Q: The target is an acyl carrier protein from Actinomycetes, with this sequence: MNAIEDRLAHLLTTRFGLTTGDLHRDATFADLEIDSISLVELAVISESEFGVALGEDEFTKDHTLRTAAELLAGKGARV

The starting binder is a nanobody, numbered sequentially along its chain: QVQLVESGGGPVEAGGSLRLSCAASGRTSGIDLMAWFRQAPGKEREFLSVLRWGTGSTSIADSVKGRFTMSRDPAKITVYLQMNGLKPEDTAVYYCAAYTVRLSSSGSVRIVTEDWGQGTQVTVSS

Computed backbone of the complex, before any changes:
């Protein structure tokens, strides 16, 4: 996993109770049973941690660790 | 629109405690999340804590875990940040935010409103 994925995985394990065994980079947030409000929490935290603004692009239940990290990178995320 | 008014900041000695308050007014019925952030001089805004309004459950940033606690008073539509064991590096402007969220028919989650308070200065002297 790349640096952005690693930091995002850390947020998922520390804030949402997921284990590293749950965090395959291609499992969707729906598969991980992350609810809608938790996706907003993750977005709020991620904007701060990575120094980005997601704007109209949002985390969705179809995102994975990999594609969420790609979204952050596309917005200029810093590690 | 939601109006947020922070209070409780000020100067404090290292090792001391402060309790910040953020009172919400206006169109408060749709608030889903309330959060605390801080911004120290020359640094980017840092997430501290978020509270899910419907349940009262909280998440606290690792950097302040064990020292800071977020809570609410639902009757007053107010959240608090209890800050203990304060250090000079906690010196910052502390901001409150409130969020309204909508789930679209496609399953995406969108922040509909994002409202911020004016901030309250906390200054911790050694």

Where do they meet?

A: Mainly at a helical target surface, where hydrophobic Ile37, Val40, Val44 and Ile45 lie near acidic Asp35 and Glu41. The nanobody approaches with its three CDR loops and some framework residues. All structures and binding effects here are predictions from modelled interfaces, not measurements.

Q: What happens with tyrosine in place of Leu33 in CDR1 and threonine in place of Ser108 in CDR3?

A: The mutant ranks worse than the start and has no reliable pose. Leu33 rests against target Ile37, Val40 and Glu41, while Ser108 has no steady partner. The ring may crowd that patch, though either replacement could be responsible.

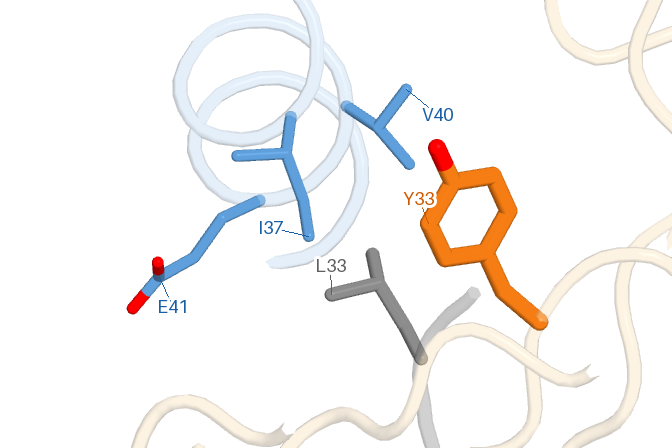
Tyrosine in place of Leu33 near target Ile37, Val40 and Glu41, with old side chains gray, new ones orange and target residues blue. Here and below, any dashes link polar atoms that lie close in one sampled model; only those that persist from model to model count as bonds in the text.

Q: And histidine in place of Leu33, with leucine in place of Arg110 in CDR3?

A: This also comes out behind in the prediction, with no dependable pose. Histidine brings polarity to a largely hydrophobic patch, and leucine cannot make Arg110's salt bridge to target Glu58. Either might matter.

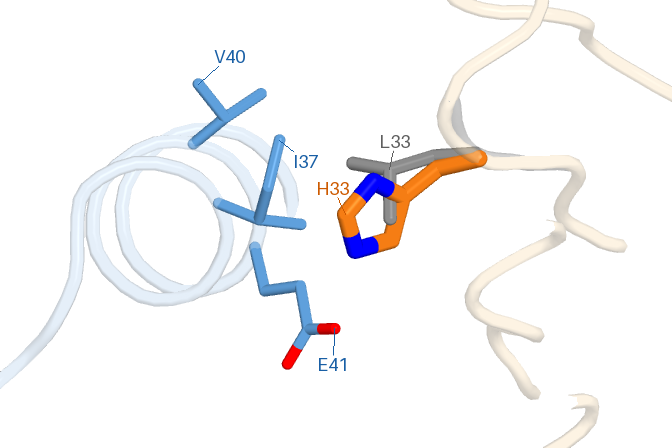
Histidine in place of Leu33, overlaid on the earlier pose, with target Ile37, Val40 and Glu41.

Q: What about proline in place of Leu103 and leucine in place of Gly107, both in CDR3?

A: The pair is computed to be favorable and becomes the running best. Position 103 still only grazes target Ser36. Gly107 merely brushed target Lys61, whereas Leu107 hydrogen-bonds to it backbone to backbone and touches it and target Asp62. Binder Phe47 and Val50 gain helix contacts, while binder Phe37 leaves target Val44 and binder Arg52 loses its bridge to target Glu41. Neither replacement can be credited alone.

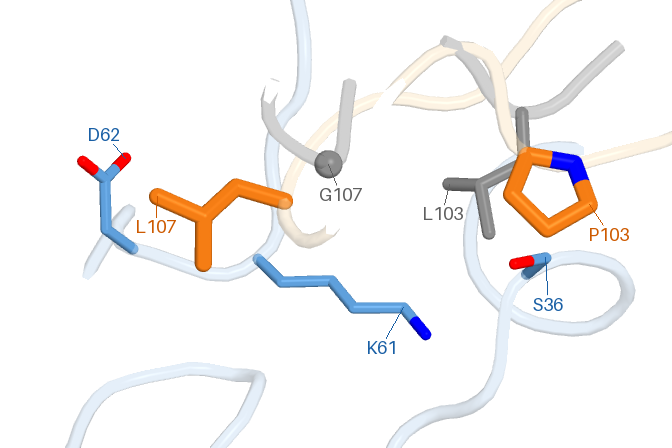
Proline in place of Leu103 and leucine in place of Gly107, with target Ser36, Lys61 and Asp62.

Q: Isoleucine in place of Leu33 and lysine in place of Leu107?

A: They rank about level with the running best, which stays. Isoleucine keeps leucine's partners, as suits a similar hydrophobic side chain. Lys107 keeps the backbone bond and adds a salt bridge to target Asp62, but binder Phe47 and Val101 lose contacts, perhaps offsetting it.

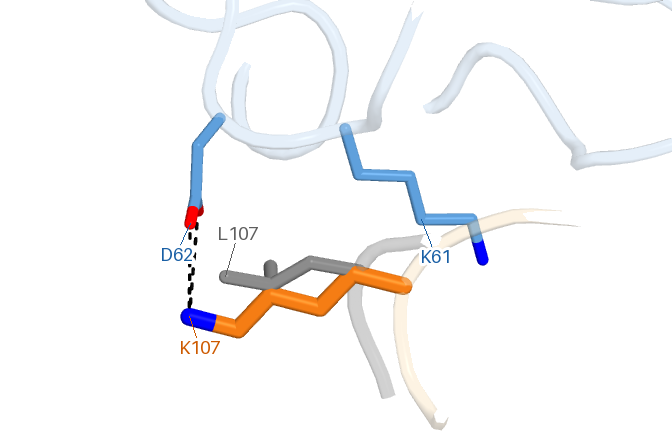
Lysine in place of Leu107, with target Lys61 and Asp62.

Q: Glutamine in place of Leu33, with valine in place of Tyr99 in CDR3?

A: This mutant is expected to be a much weaker binder, and its pose is uncertain. Glutamine puts a polar amide by target Ile37 and Val40, and valine may be too short to reach target Val44 as tyrosine does.

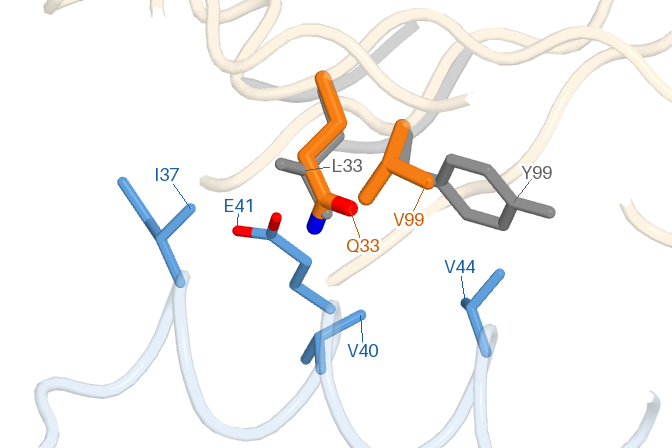
Glutamine in place of Leu33 and valine in place of Tyr99, overlaid on the earlier pose, with target Ile37, Val40, Glu41 and Val44.

Q: How about asparagine in place of Arg110 and lysine in place of Glu114, in CDR3?

A: The mutant comes out ahead in the prediction, and both carry forward. Arg110 by now only skimmed target Glu56; the shorter asparagine hydrogen-bonds to target Ser36 and nestles against it and Val40. Glu114 had no steady partner, while lysine forms a salt bridge with target Glu56. Binder Val112 gains contacts and Leu107 loses its hold. Both replacements plausibly contribute.

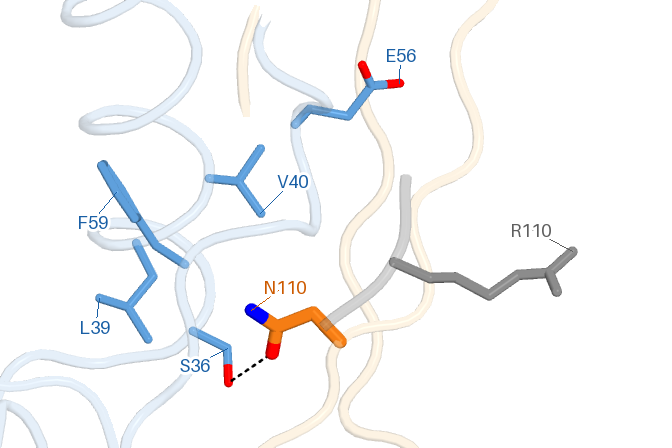
Asparagine in place of Arg110, with target Ser36, Leu39, Val40, Glu56 and Phe59.

Q: Tryptophan in place of Tyr99?

A: It is computed to be unfavorable. The larger ring keeps tyrosine's contacts with target Val44 and Glu56 and adds Val40. However, binder Asn110 fits less closely against target Ser36, and binder Val112 leaves target Glu56, suggesting that the bulk displaces neighbors.

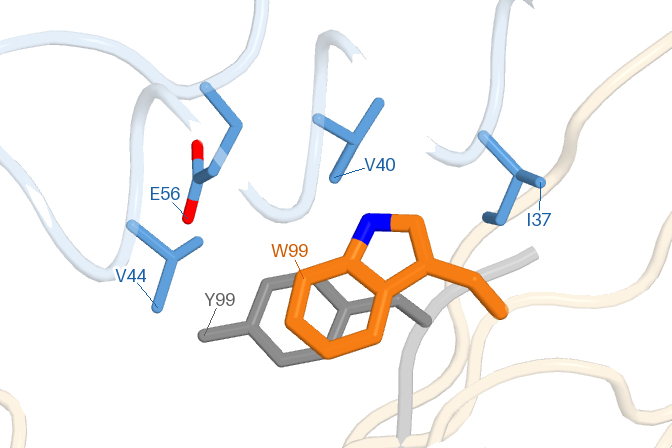
Tryptophan in place of Tyr99, with target Ile37, Val40, Val44 and Glu56.

Q: Aspartate in place of Gly54, in CDR2?

A: That ranks better and joins the running best. Neither residue touches the target steadily, and the only gain is binder Val109 meeting target Thr60. The contacts do not really explain the result.

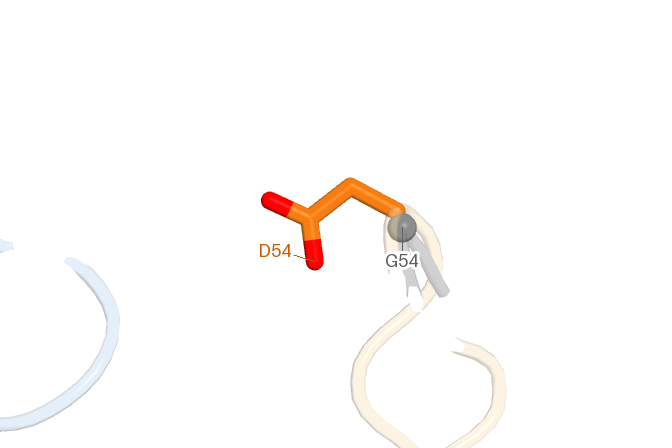
Aspartate in place of Gly54, with no target residue close enough to draw.

Q: Glutamine in place of Ser108?

A: The prediction is essentially unchanged, so serine stays. Both residues only skim the target loop around Thr60 and Asp62, and the longer amide finds no firm partner. Binder Phe47 gains target Ile45 as binder Val109 loses target Thr60.

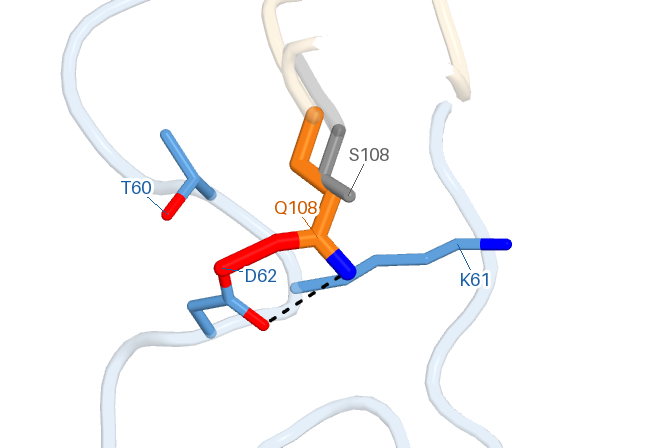
Glutamine in place of Ser108, with target Thr60, Lys61 and Asp62.

Q: Aspartate in place of Ser104 in CDR3, with glycine in place of Leu107?

A: This mutant is expected to be a stronger binder and takes over as the running best. Position 104 has no steady partner before or after, and position 107, back to its original glycine, remains marginal. Binder Ser108 gains a backbone hydrogen bond to target Lys61, and binder Phe47 reaches target Ile45. Glycine's flexibility may let the loop settle, but its effect is not isolated.

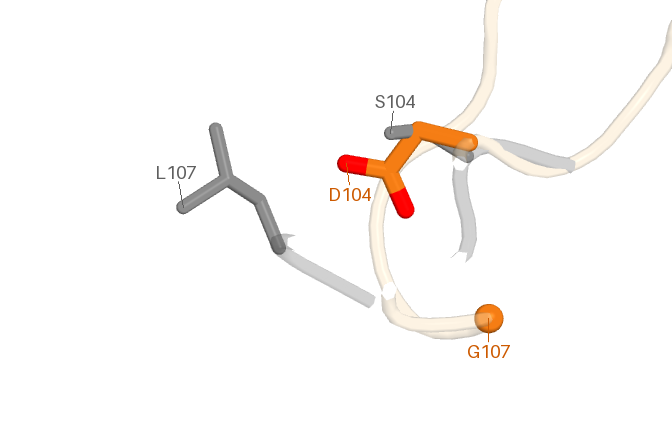
Glycine in place of Leu107 and aspartate in place of Ser104, the old binder overlaid on the new pose, with no target residue close enough to draw.

Q: Glycine in place of Ser108 and aspartate in place of Val109, in CDR3?

A: Together they rank worse. Serine's hydrogen bonds to the target's Lys61 backbone and Asp62 disappear, and binder Asn110 slips off target Val40. Position 109 only grazes target Thr60 either way. The lost bonds are a plausible cause, though the added charge could also matter.

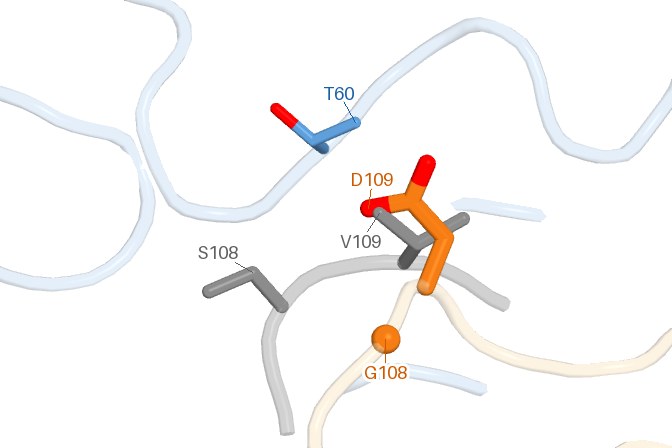
Glycine in place of Ser108 and aspartate in place of Val109, the old binder overlaid on the new pose, with target Thr60.

Q: Isoleucine in place of Arg52 in CDR2, and leucine in place of Asn110?

A: The mutant falls far behind in the prediction, with no trustworthy pose. Arg52 forms a salt bridge with target Asp35, hydrogen-bonds to Ser38 and lies against Ile37. Asn110 hydrogen-bonds to target Ser36, including its backbone. Hydrocarbon side chains can supply none of those polar bonds.

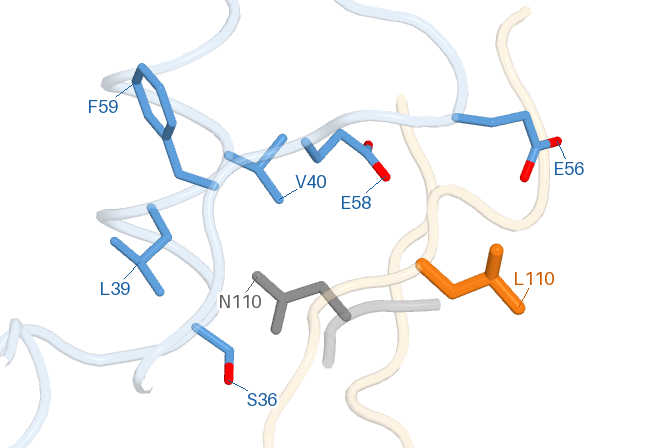
Leucine in place of Asn110, with target Ser36, Leu39, Val40, Glu56, Glu58 and Phe59.

Q: Phenylalanine in place of Asp32 in CDR1, and tyrosine in place of Asn110?

A: The pair is computed to be strongly unfavorable, again without a credible pose. Asp32 touches target Ile37, and Asn110 fits against target Ser36 and Val40. Large rings may overfill either spot.

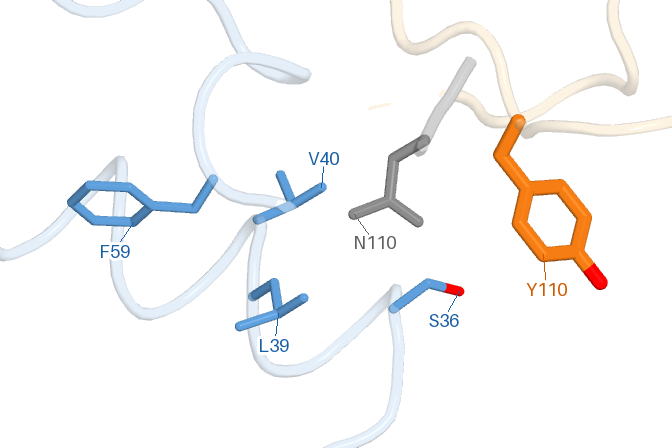
Tyrosine in place of Asn110, with target Ser36, Leu39, Val40 and Phe59.

Q: Aspartate in place of Ser59 in CDR2, with threonine in place of Val109?

A: This ranks worse. Ser59 touches target Arg15; aspartate adds a salt bridge there and reaches target Ile45. Position 109 still just brushes target Thr60. But binder Ile60 loses its backbone hydrogen bond to target Arg15, and binder Asn110 its bond to the target's Ser36 backbone, which may outweigh the new bridge.

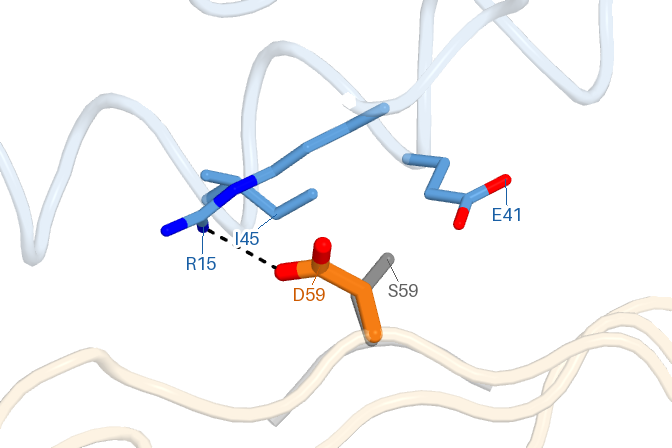
Aspartate in place of Ser59, with target Arg15, Glu41 and Ile45.

Q: Histidine in place of Lys114?

A: It is expected to be a weaker binder. Lysine's salt bridge and close fit with target Glu56 give way to a hydrogen bond. Histidine is shorter and mostly neutral, so reach and positive charge probably matter here.

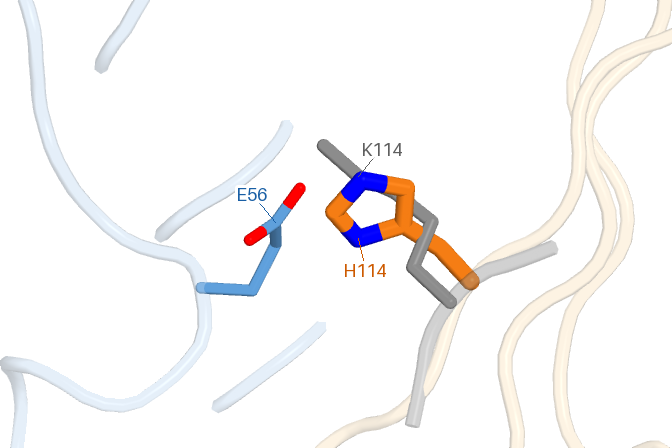
Histidine in place of Lys114, with target Glu56.

Q: Asparagine in place of Arg52 and tryptophan in place of Ser108?

A: The mutant ranks far worse, and no reliable pose emerges. Asparagine lacks the charge for arginine's bridge to target Asp35, while tryptophan may disrupt serine's bonds to target Lys61 and Asp62. Their effects cannot be separated.

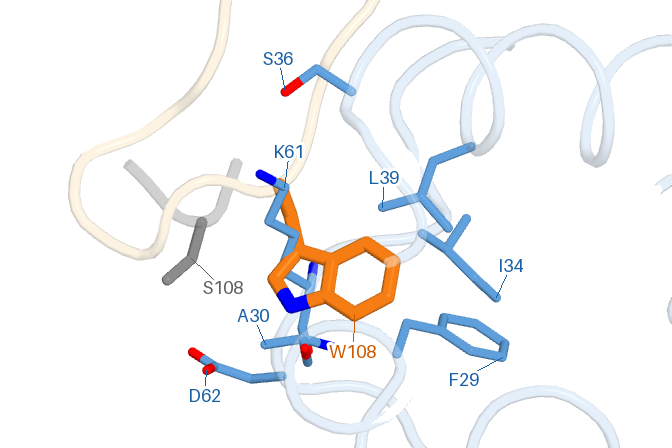
Tryptophan in place of Ser108, overlaid on the earlier pose, with target residues including Ser36, Leu39, Lys61 and Asp62.

Q: Isoleucine in place of Leu33 with tryptophan in place of Tyr99?

A: That comes out far behind in the prediction. Isoleucine keeps leucine's partners, and tryptophan adds contact with target Val40 and a hydrogen bond to Glu56. Yet binder Ile60 and Asp62 lose their bonds to target Arg15, and binder Ser108 its backbone bond to target Lys61. Tryptophan alone ranked worse earlier, making it a suspect, though isoleucine may contribute.

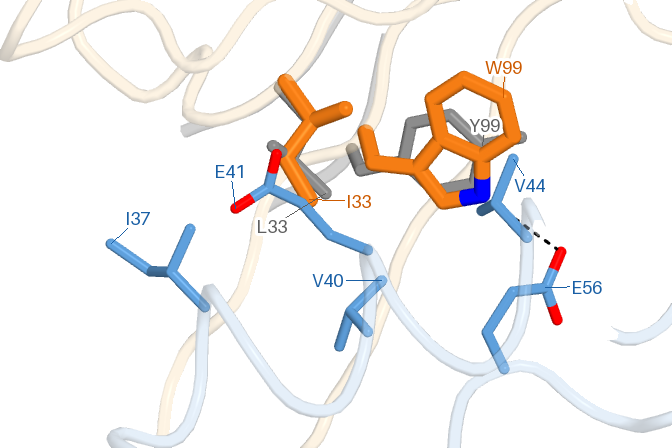
Isoleucine in place of Leu33 and tryptophan in place of Tyr99, with target Ile37, Val40, Glu41, Val44 and Glu56.

Q: Histidine in place of Arg52?

A: On its own, it is computed to be highly unfavorable and leaves the pose unresolved. Histidine probably lacks the length and charge to engage target Asp35 and Ser38 while covering Ile37. This fits the large drops in both paired mutants that removed this arginine.

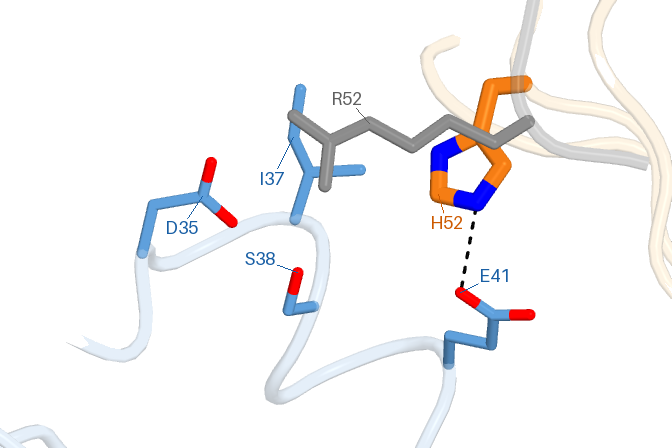
Histidine in place of Arg52, with target Asp35, Ile37, Ser38 and Glu41.

Q: Aspartate in place of Gly107?

A: The mutant ranks worse. Glycine's faint contact with target Lys61 vanishes, and no salt bridge replaces it. Binder Ser59 gains target Ile45, but binder Asn110 loses its bond to the target's Ser36 backbone and binder Val112 leaves target Asp57, suggesting a shifted loop.

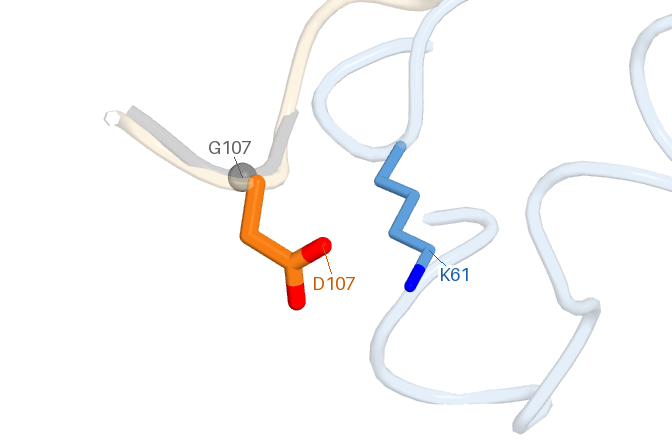
Aspartate in place of Gly107, with target Lys61.

Q: Which design is best overall?

A: The one with aspartate in place of Gly54 and Ser104, proline in place of Leu103, asparagine in place of Arg110 and lysine in place of Glu114. It ranks far better than the start, with a confidently predicted interface. Its sequence is: QVQLVESGGGPVEAGGSLRLSCAASGRTSGIDLMAWFRQAPGKEREFLSVLRWDTGSTSIADSVKGRFTMSRDPAKITVYLQMNGLKPEDTAVYYCAAYTVRPDSSGSVNIVTKDWGQGTQVTVSS

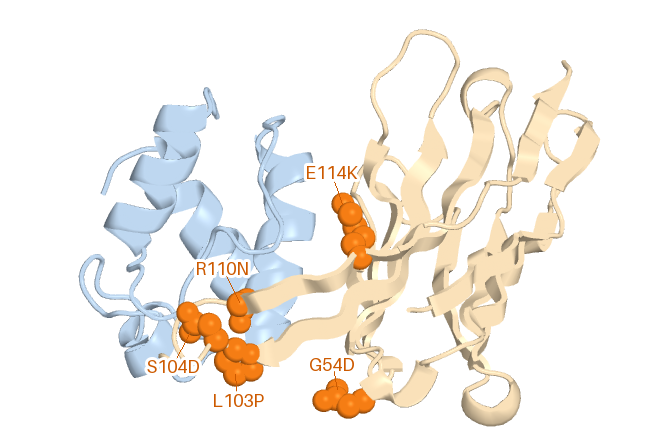
The whole final complex, target pale blue and binder pale orange, with side chains that differ from the start as orange spheres.

Q: What does this target want from a binder?

A: The predictions favor hydrophobic cover for target Ile37, Val40, Val44 and Ile45, supplied by binder Leu33, Phe47, Val50, Tyr99, Val101 and Val112. Around that patch they favor long, positive side chains: binder Arg52 for target Asp35, and binder Lys114 for target Glu56. Compact polar residues suit binder positions 110 and 108, with asparagine bonding to target Ser36 and serine to target Lys61 and Asp62. The binder's framework Ile60 backbone and Asp62 hold target Arg15.

The predictions disfavor replacing Arg52, tryptophan at binder position 99, histidine at 114 and aspartate at 107. Aromatic or polar residues at 33, and leucine or tyrosine at 110, also look risky, though that evidence comes only from paired replacements. An added contact is no sure gain when existing bonds are lost elsewhere.